Side-chain swaps in a minibinder against an archaeal ArsR family regulator

The target is an ArsR family transcriptional regulator from a Nitrososphaeria archaeon.

Target sequence: MLENELIDRVADVLGALGNRTRLRIIKLIAETDRPLHIKALSRALKVRYSAIYRHVATLRKAGIVTVHEVGRSRVVALRHQKELDDLLKIATQFTK

Starting binder sequence: MSSSNRSPAEKFAAFEAMLPSLDAAYNRYARRRTARADRILDDAMMSLHDAYERNSIDEVEAAFERLLRKMIRELQQ

Predicted structure:
Amino acid sequence: MLENELIDRVADVLGALGNRTRLRIIKLIAETDRPLHIKALSRALKVRYSAIYRHVATLRKAGIVTVHEVGRSRVVALRHQKELDDLLKIATQFTK
Amino acid sequence: MSSSNRSPAEKFAAFEAMLPSLDAAYNRYARRRTARADRILDDAMMSLHDAYERNSIDEVEAAFERLLRKMIRELQQ
Repeated sequence: MLENELIDRVADVLGALGNRTRLRIIKLIAETDRPLHIKALSRALKVRYSAIYRHVATLRKAGIVTVHEVGRSRVVALRHQKELDDLLKIATQFTK
Repeated sequence: MSSSNRSPAEKFAAFEAMLPSLDAAYNRYARRRTARADRILDDAMMSLHDAYERNSIDEVEAAFERLLRKMIRELQQ
């Protein structure tokens, strides 16, 4: 049962996922199976650092990723990766 | 008293606050989102990240102030 407060938060999560670049960020982190720093995401996706920063900020605000320090690098990791994978698998059914 | 004894976590938290400040200054001073304005922001953020990786927190803070002023000046040209 969804209450009004949960509807808004679920909408924020789905809205954060509703972008091609943000889905590519998630896919790359999931496929690499380790946290990646913003410079690595920028290089791999051929997207400017500032644009990756903004996409990561959107994902972080929605609770989809965390950002933390490893050594001297700022890295991005998926929260709830298994649940996110399951959600995206279900979403692919809508593309058929 | 001494800010030079800050922990690595405090250094990271300070850096995390500086990136949104660069983004905010871009939004405030860039009249249009041109390719040139985007490169100015991108260069500032990359330079700040490089400074964060190589320097003490005091040096990163000094780099931030310099990069912010440089970025604002370039956006106004």

All structures and effects here are computed, not measured, with each outcome drawn from a comparison of predicted interfaces.

The first mutant carries L19S, in the binder's first helix, where leucine rests against target Y53. It is predicted to bind worse than the parent sequence, here the starting binder. The model cannot place it reliably, perhaps because the interface at this stage depends on leucine's nonpolar bulk.

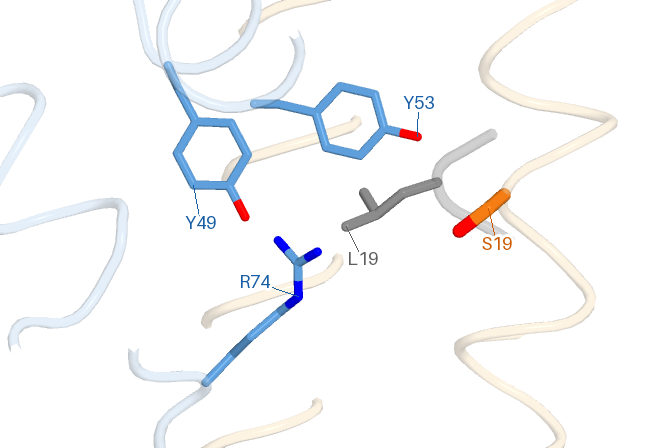
L19S overlaid on the earlier pose near target Y49, Y53 and R74, with the old side chain gray, the new one orange and target residues blue. Here and below, any dashes link polar atoms that lie close in one sampled model; some don't hold up in repeat predictions, and the text doesn't count them.

N55L changes a binder loop residue that has no stable target contact. The calculation disfavors it and finds no dependable binding mode. Contacts do not explain this, though asparagine may suit the loop's shape better.

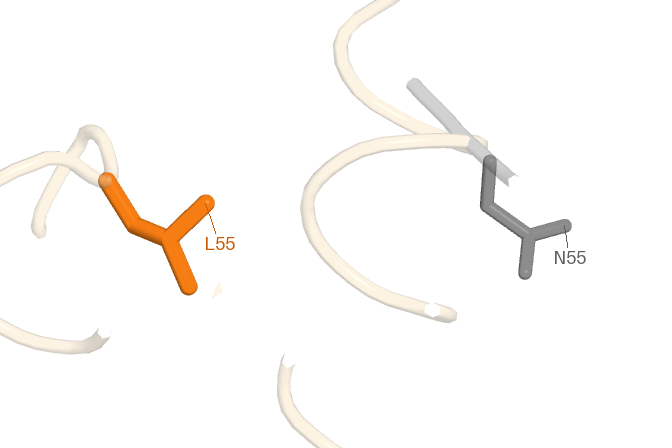
N55L overlaid on the earlier pose, with no target residue close enough to show.

In the second helix, D50Q replaces an aspartate that forms a salt bridge with target K39. Predicted binding is worse, and the pose is uncertain. Neutral glutamine presumably cannot supply the charge pairing that the lysine offers.

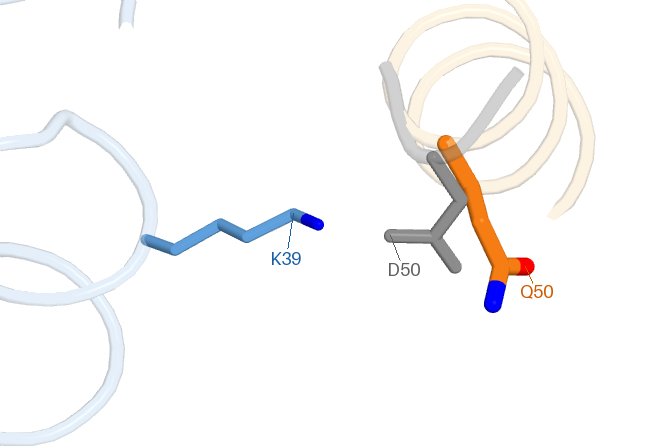
D50Q beside target K39.

N55L returns together with S56D, both at loop positions without lasting target contacts. The pair is disfavored by the calculation and yields no reliable complex. The added aspartate thus fails to rescue N55L, and its own effect is unknown.

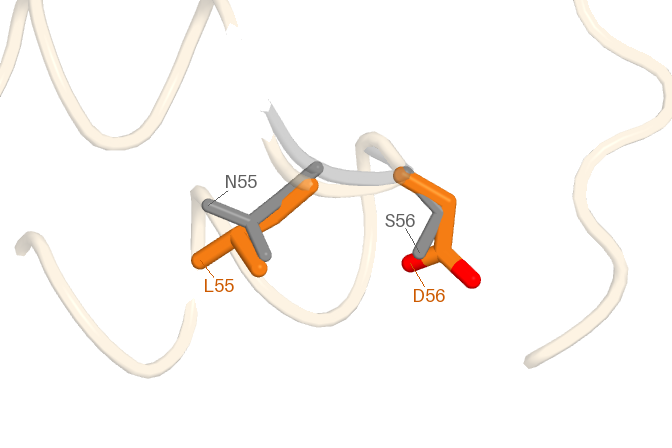
N55L and S56D overlaid on the earlier pose, with no target residue close enough to show.

Y26F is next combined with D42N. Binder Y26, in the first helix, only grazes target R54, while D42, in the second, hydrogen bonds to the backbone of target Y49 and S50. This mutant is predicted to bind worse, with no trustworthy pose. Asparagine may accept those backbone bonds less well than a carboxylate, but either swap could be responsible.

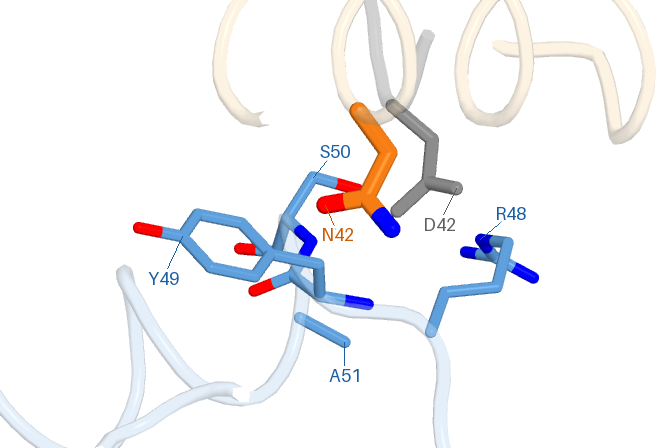
D42N overlaid on the earlier pose near target R48, Y49, S50 and A51.

Y26F alone removes just the hydroxyl from the ring that brushes target R54. The calculation disfavors this mutant and leaves its placement unresolved, which so marginal a contact does not explain. The preceding loss therefore cannot be pinned on D42N.

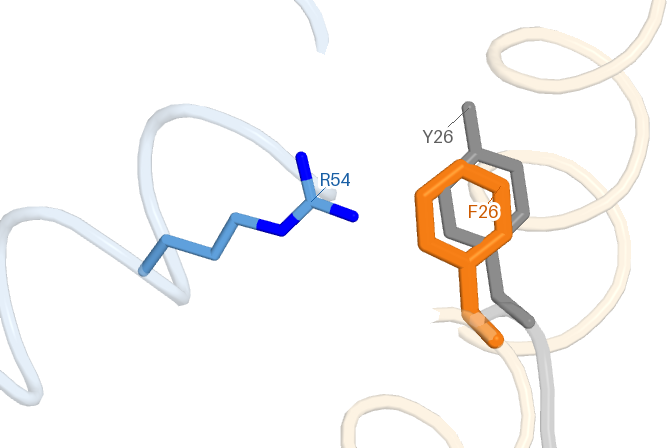
Y26F beside target R54.

The next mutant pairs P20E, at a first-helix proline that skims target Y53, with R39K, at a second-helix arginine lacking a steady contact. It is favored by the calculation and becomes the parent sequence. Binder E20 and K39 only lightly touch target Y53 and R48, respectively. Elsewhere, binder Y52 gains contact with target R72, and binder F12 loses target V67. Removing proline may regularize the helix, although neither swap is tested alone.

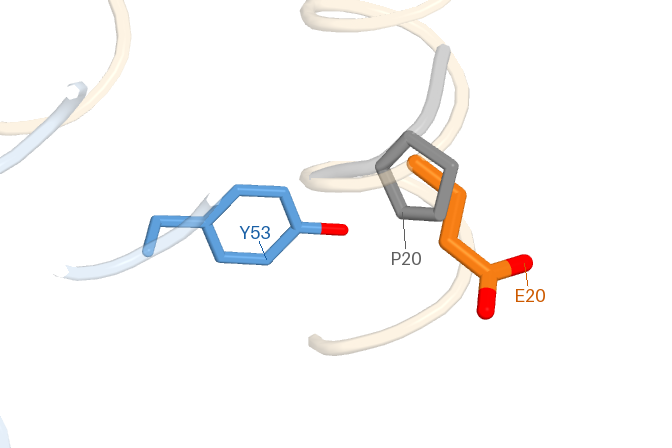
P20E beside target Y53.

L19Y and D50F introduce aromatic rings where binder L19 now lies against target Y53 and R74, and binder D50 pairs with target K39. The result is worse predicted binding. Y19 keeps both neighbors and adds packing and a hydrogen bond with target Y49, but F50 hardly reaches K39. Binder H49 also loses its hydrogen bond to Y49, and binder E53 its salt bridge to K39. Lost charge pairing plausibly outweighs the new contacts, consistent with D50Q.

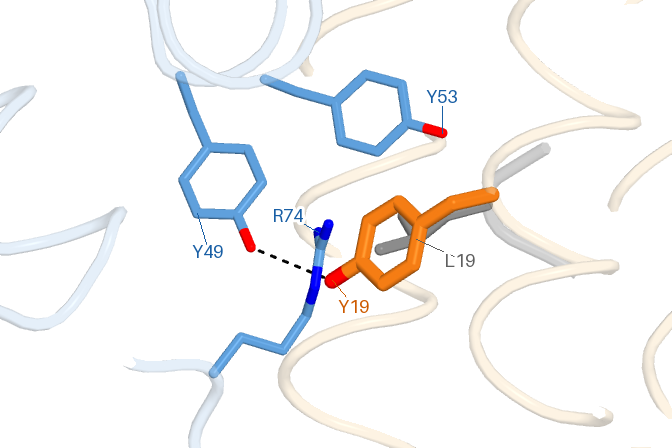
L19Y among target Y49, Y53 and R74.

M46P alters a second-helix methionine that leans on target Y49. The mutant is predicted to bind far worse and cannot be docked with confidence. Proline probably both distorts the helix and withdraws nonpolar cover from the tyrosine.

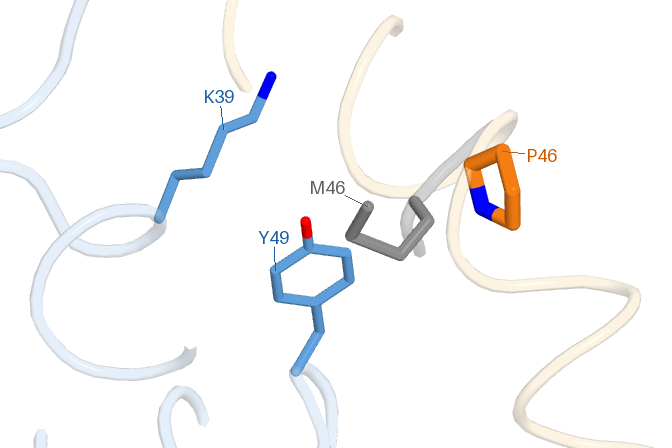
M46P near target K39 and Y49.

L19S is now made in the parent sequence containing P20E and R39K, where the leucine contacts target Y53 and R74. The calculation favors it, and it is carried forward. S19 still touches Y53 and hydrogen bonds to R74. Binder H49 gains a hydrogen bond to the target R72 backbone and contact with S73, while binder Y52 settles against target E69. The smaller residue may allow a closer fit, but the opposite result in the starting binder shows that any benefit depends on context.

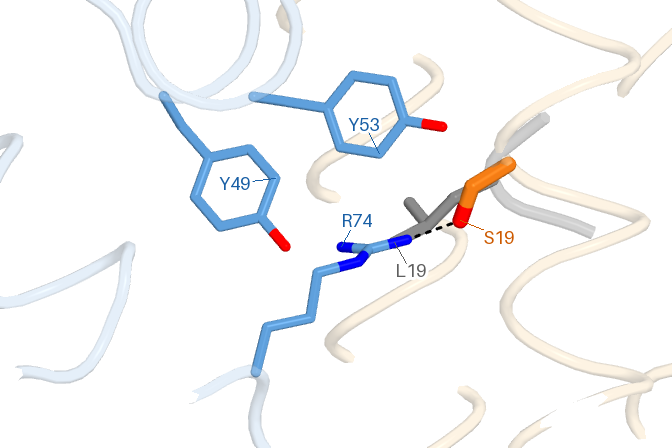
L19S among target Y49, Y53 and R74.

F12L shrinks a first-helix side chain that sits against target H68, E69 and R74. Predicted binding is far worse, and no credible pose emerges. Leucine likely covers this stretch of target strands less well than a broad, flat ring.

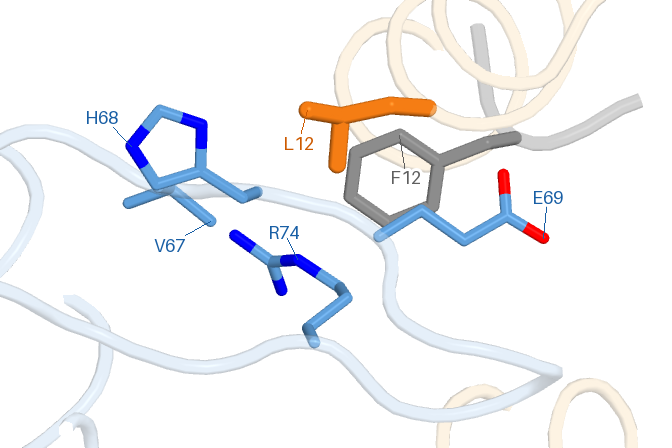
F12L near target V67, H68, E69 and R74.

Y26F is revisited in the current parent sequence, where the tyrosine now lies firmly against target R54. This mutant is predicted to bind better, so the swap is kept. F26 preserves the contact, suggesting that the ring suffices once it is seated on the arginine. The contacts do not show why losing the hydroxyl should help.

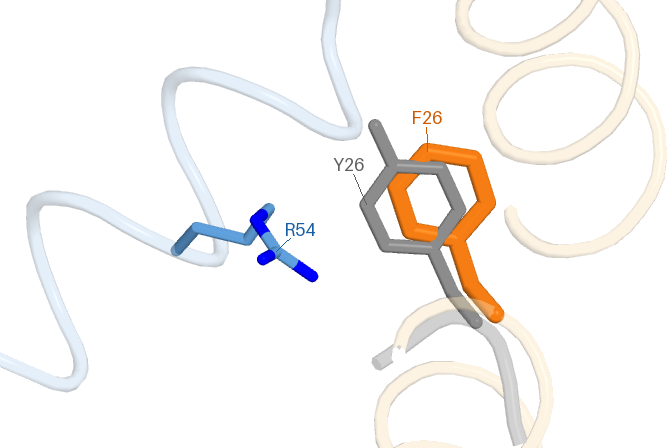
Y26F beside target R54.

F15Y and N27Q both fall in the first helix, where F15 contacts target R74 and N27 hydrogen bonds to target R54. The calculation strongly disfavors the pair and gives no secure placement. The added hydroxyl may be hard to accommodate, or the longer amide may miss its partner; the effects cannot be separated.

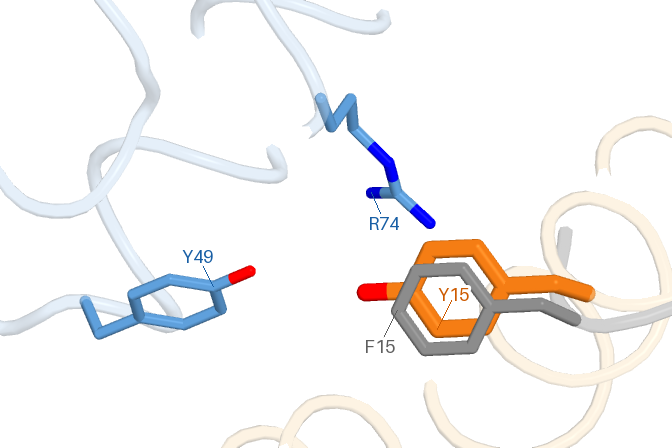
F15Y near target Y49 and R74.

F15Q with E16V replaces the ring against target R74 and a neighboring glutamate that forms a salt bridge with target R60. The mutant is predicted to bind far worse, its orientation undetermined. Both mutants that alter F15 fare poorly, hinting that phenylalanine matters, though each carries a second swap.

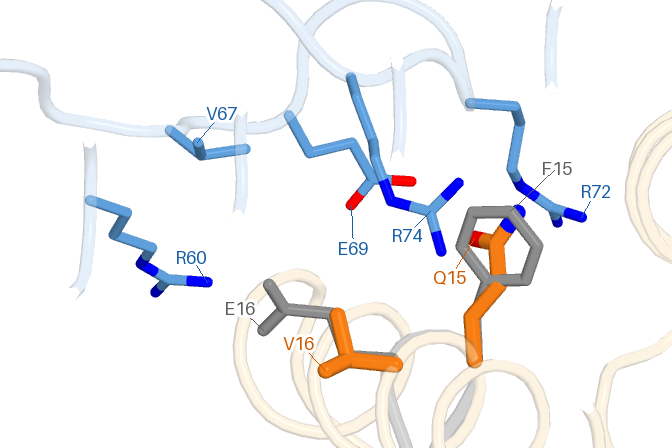
F15Q and E16V overlaid on the earlier pose near target R60, V67, E69, R72 and R74.

D23E lengthens a first-helix acid paired with target R54, while L41E charges a second-helix position that touches target S50. Together they are heavily disfavored by the calculation, and no convincing complex forms. Partly burying a charge at position 41 could be costly, as could shifting the salt bridge.

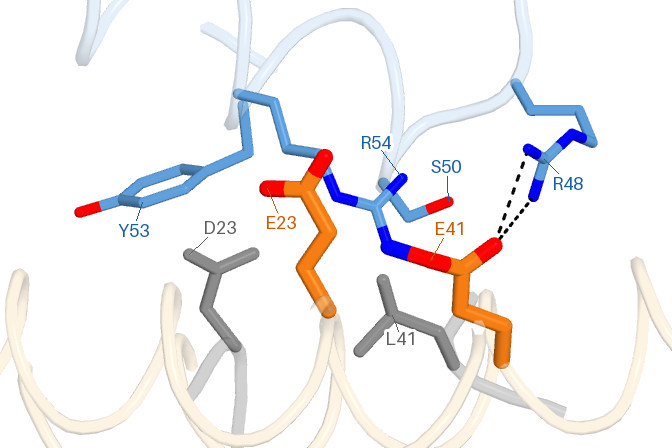
L41E and D23E near target R48, S50, Y53 and R54.

N5D changes a loop residue with no persistent target contact, and the accompanying E16N replaces the binder's salt-bridge partner for target R60. This mutant is predicted to bind better and becomes the parent sequence. D5 still makes no steady contact, whereas N16 hydrogen bonds to target R74 and binder E20 gains a hydrogen bond to target Y53. The R60 bridge thus appears dispensable. The new bonds may explain the gain, but a contribution from N5D cannot be excluded.

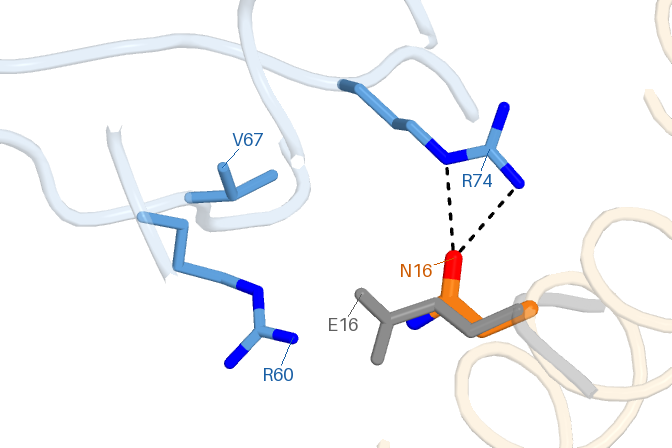
E16N near target R60, V67 and R74.

That mutant is the best overall and is predicted to bind far better than the starting binder. It carries N5D, E16N, L19S, P20E, Y26F and R39K.

Final binder sequence: MSSSDRSPAEKFAAFNAMSESLDAAFNRYARRRTARADKILDDAMMSLHDAYERNSIDEVEAAFERLLRKMIRELQQ

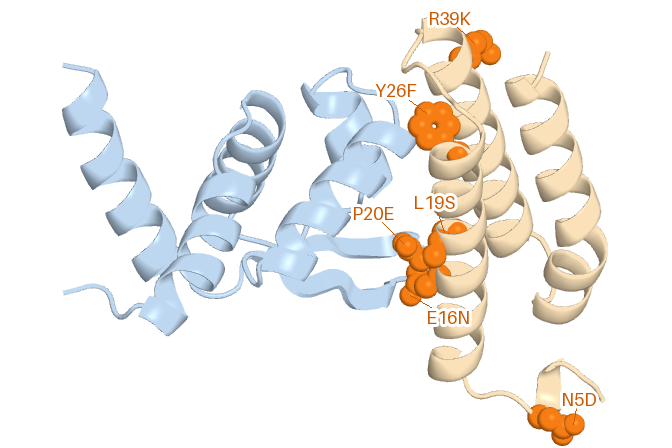
The final complex, with the target pale blue, the binder pale orange and side chains that differ from the start as orange spheres.

The predictions favor a binder that meets the target's basic residues with a mix of rings, polar groups and acids. Target R74 is surrounded by binder F12 and F15 and by the small hydrogen-bonding N16 and S19. Target R54 takes an acid at binder position 23, a ring at 26 and an amide at 27, while target K39 pairs with the acids D50 and E53. Around target Y49, S50 and Y53, the model places nonpolar L41, M45 and M46, with D42 bonding to the target backbone and E20 to Y53. Binder H49, Y52 and N55 add hydrogen bonds around target R72, though several of these supporting residues were never varied.

The calculations argue most strongly against leucine at binder position 12 and proline at 46, and also against neutralizing D50 or placing leucine at 55. Changes at 15, 23, 27, 41 and 42 were disfavored only in pairs, so those warnings are less certain. Serine at 19 and phenylalanine at 26 are favored only after other swaps, so a swap disfavored in one parent sequence can merit another test in the next.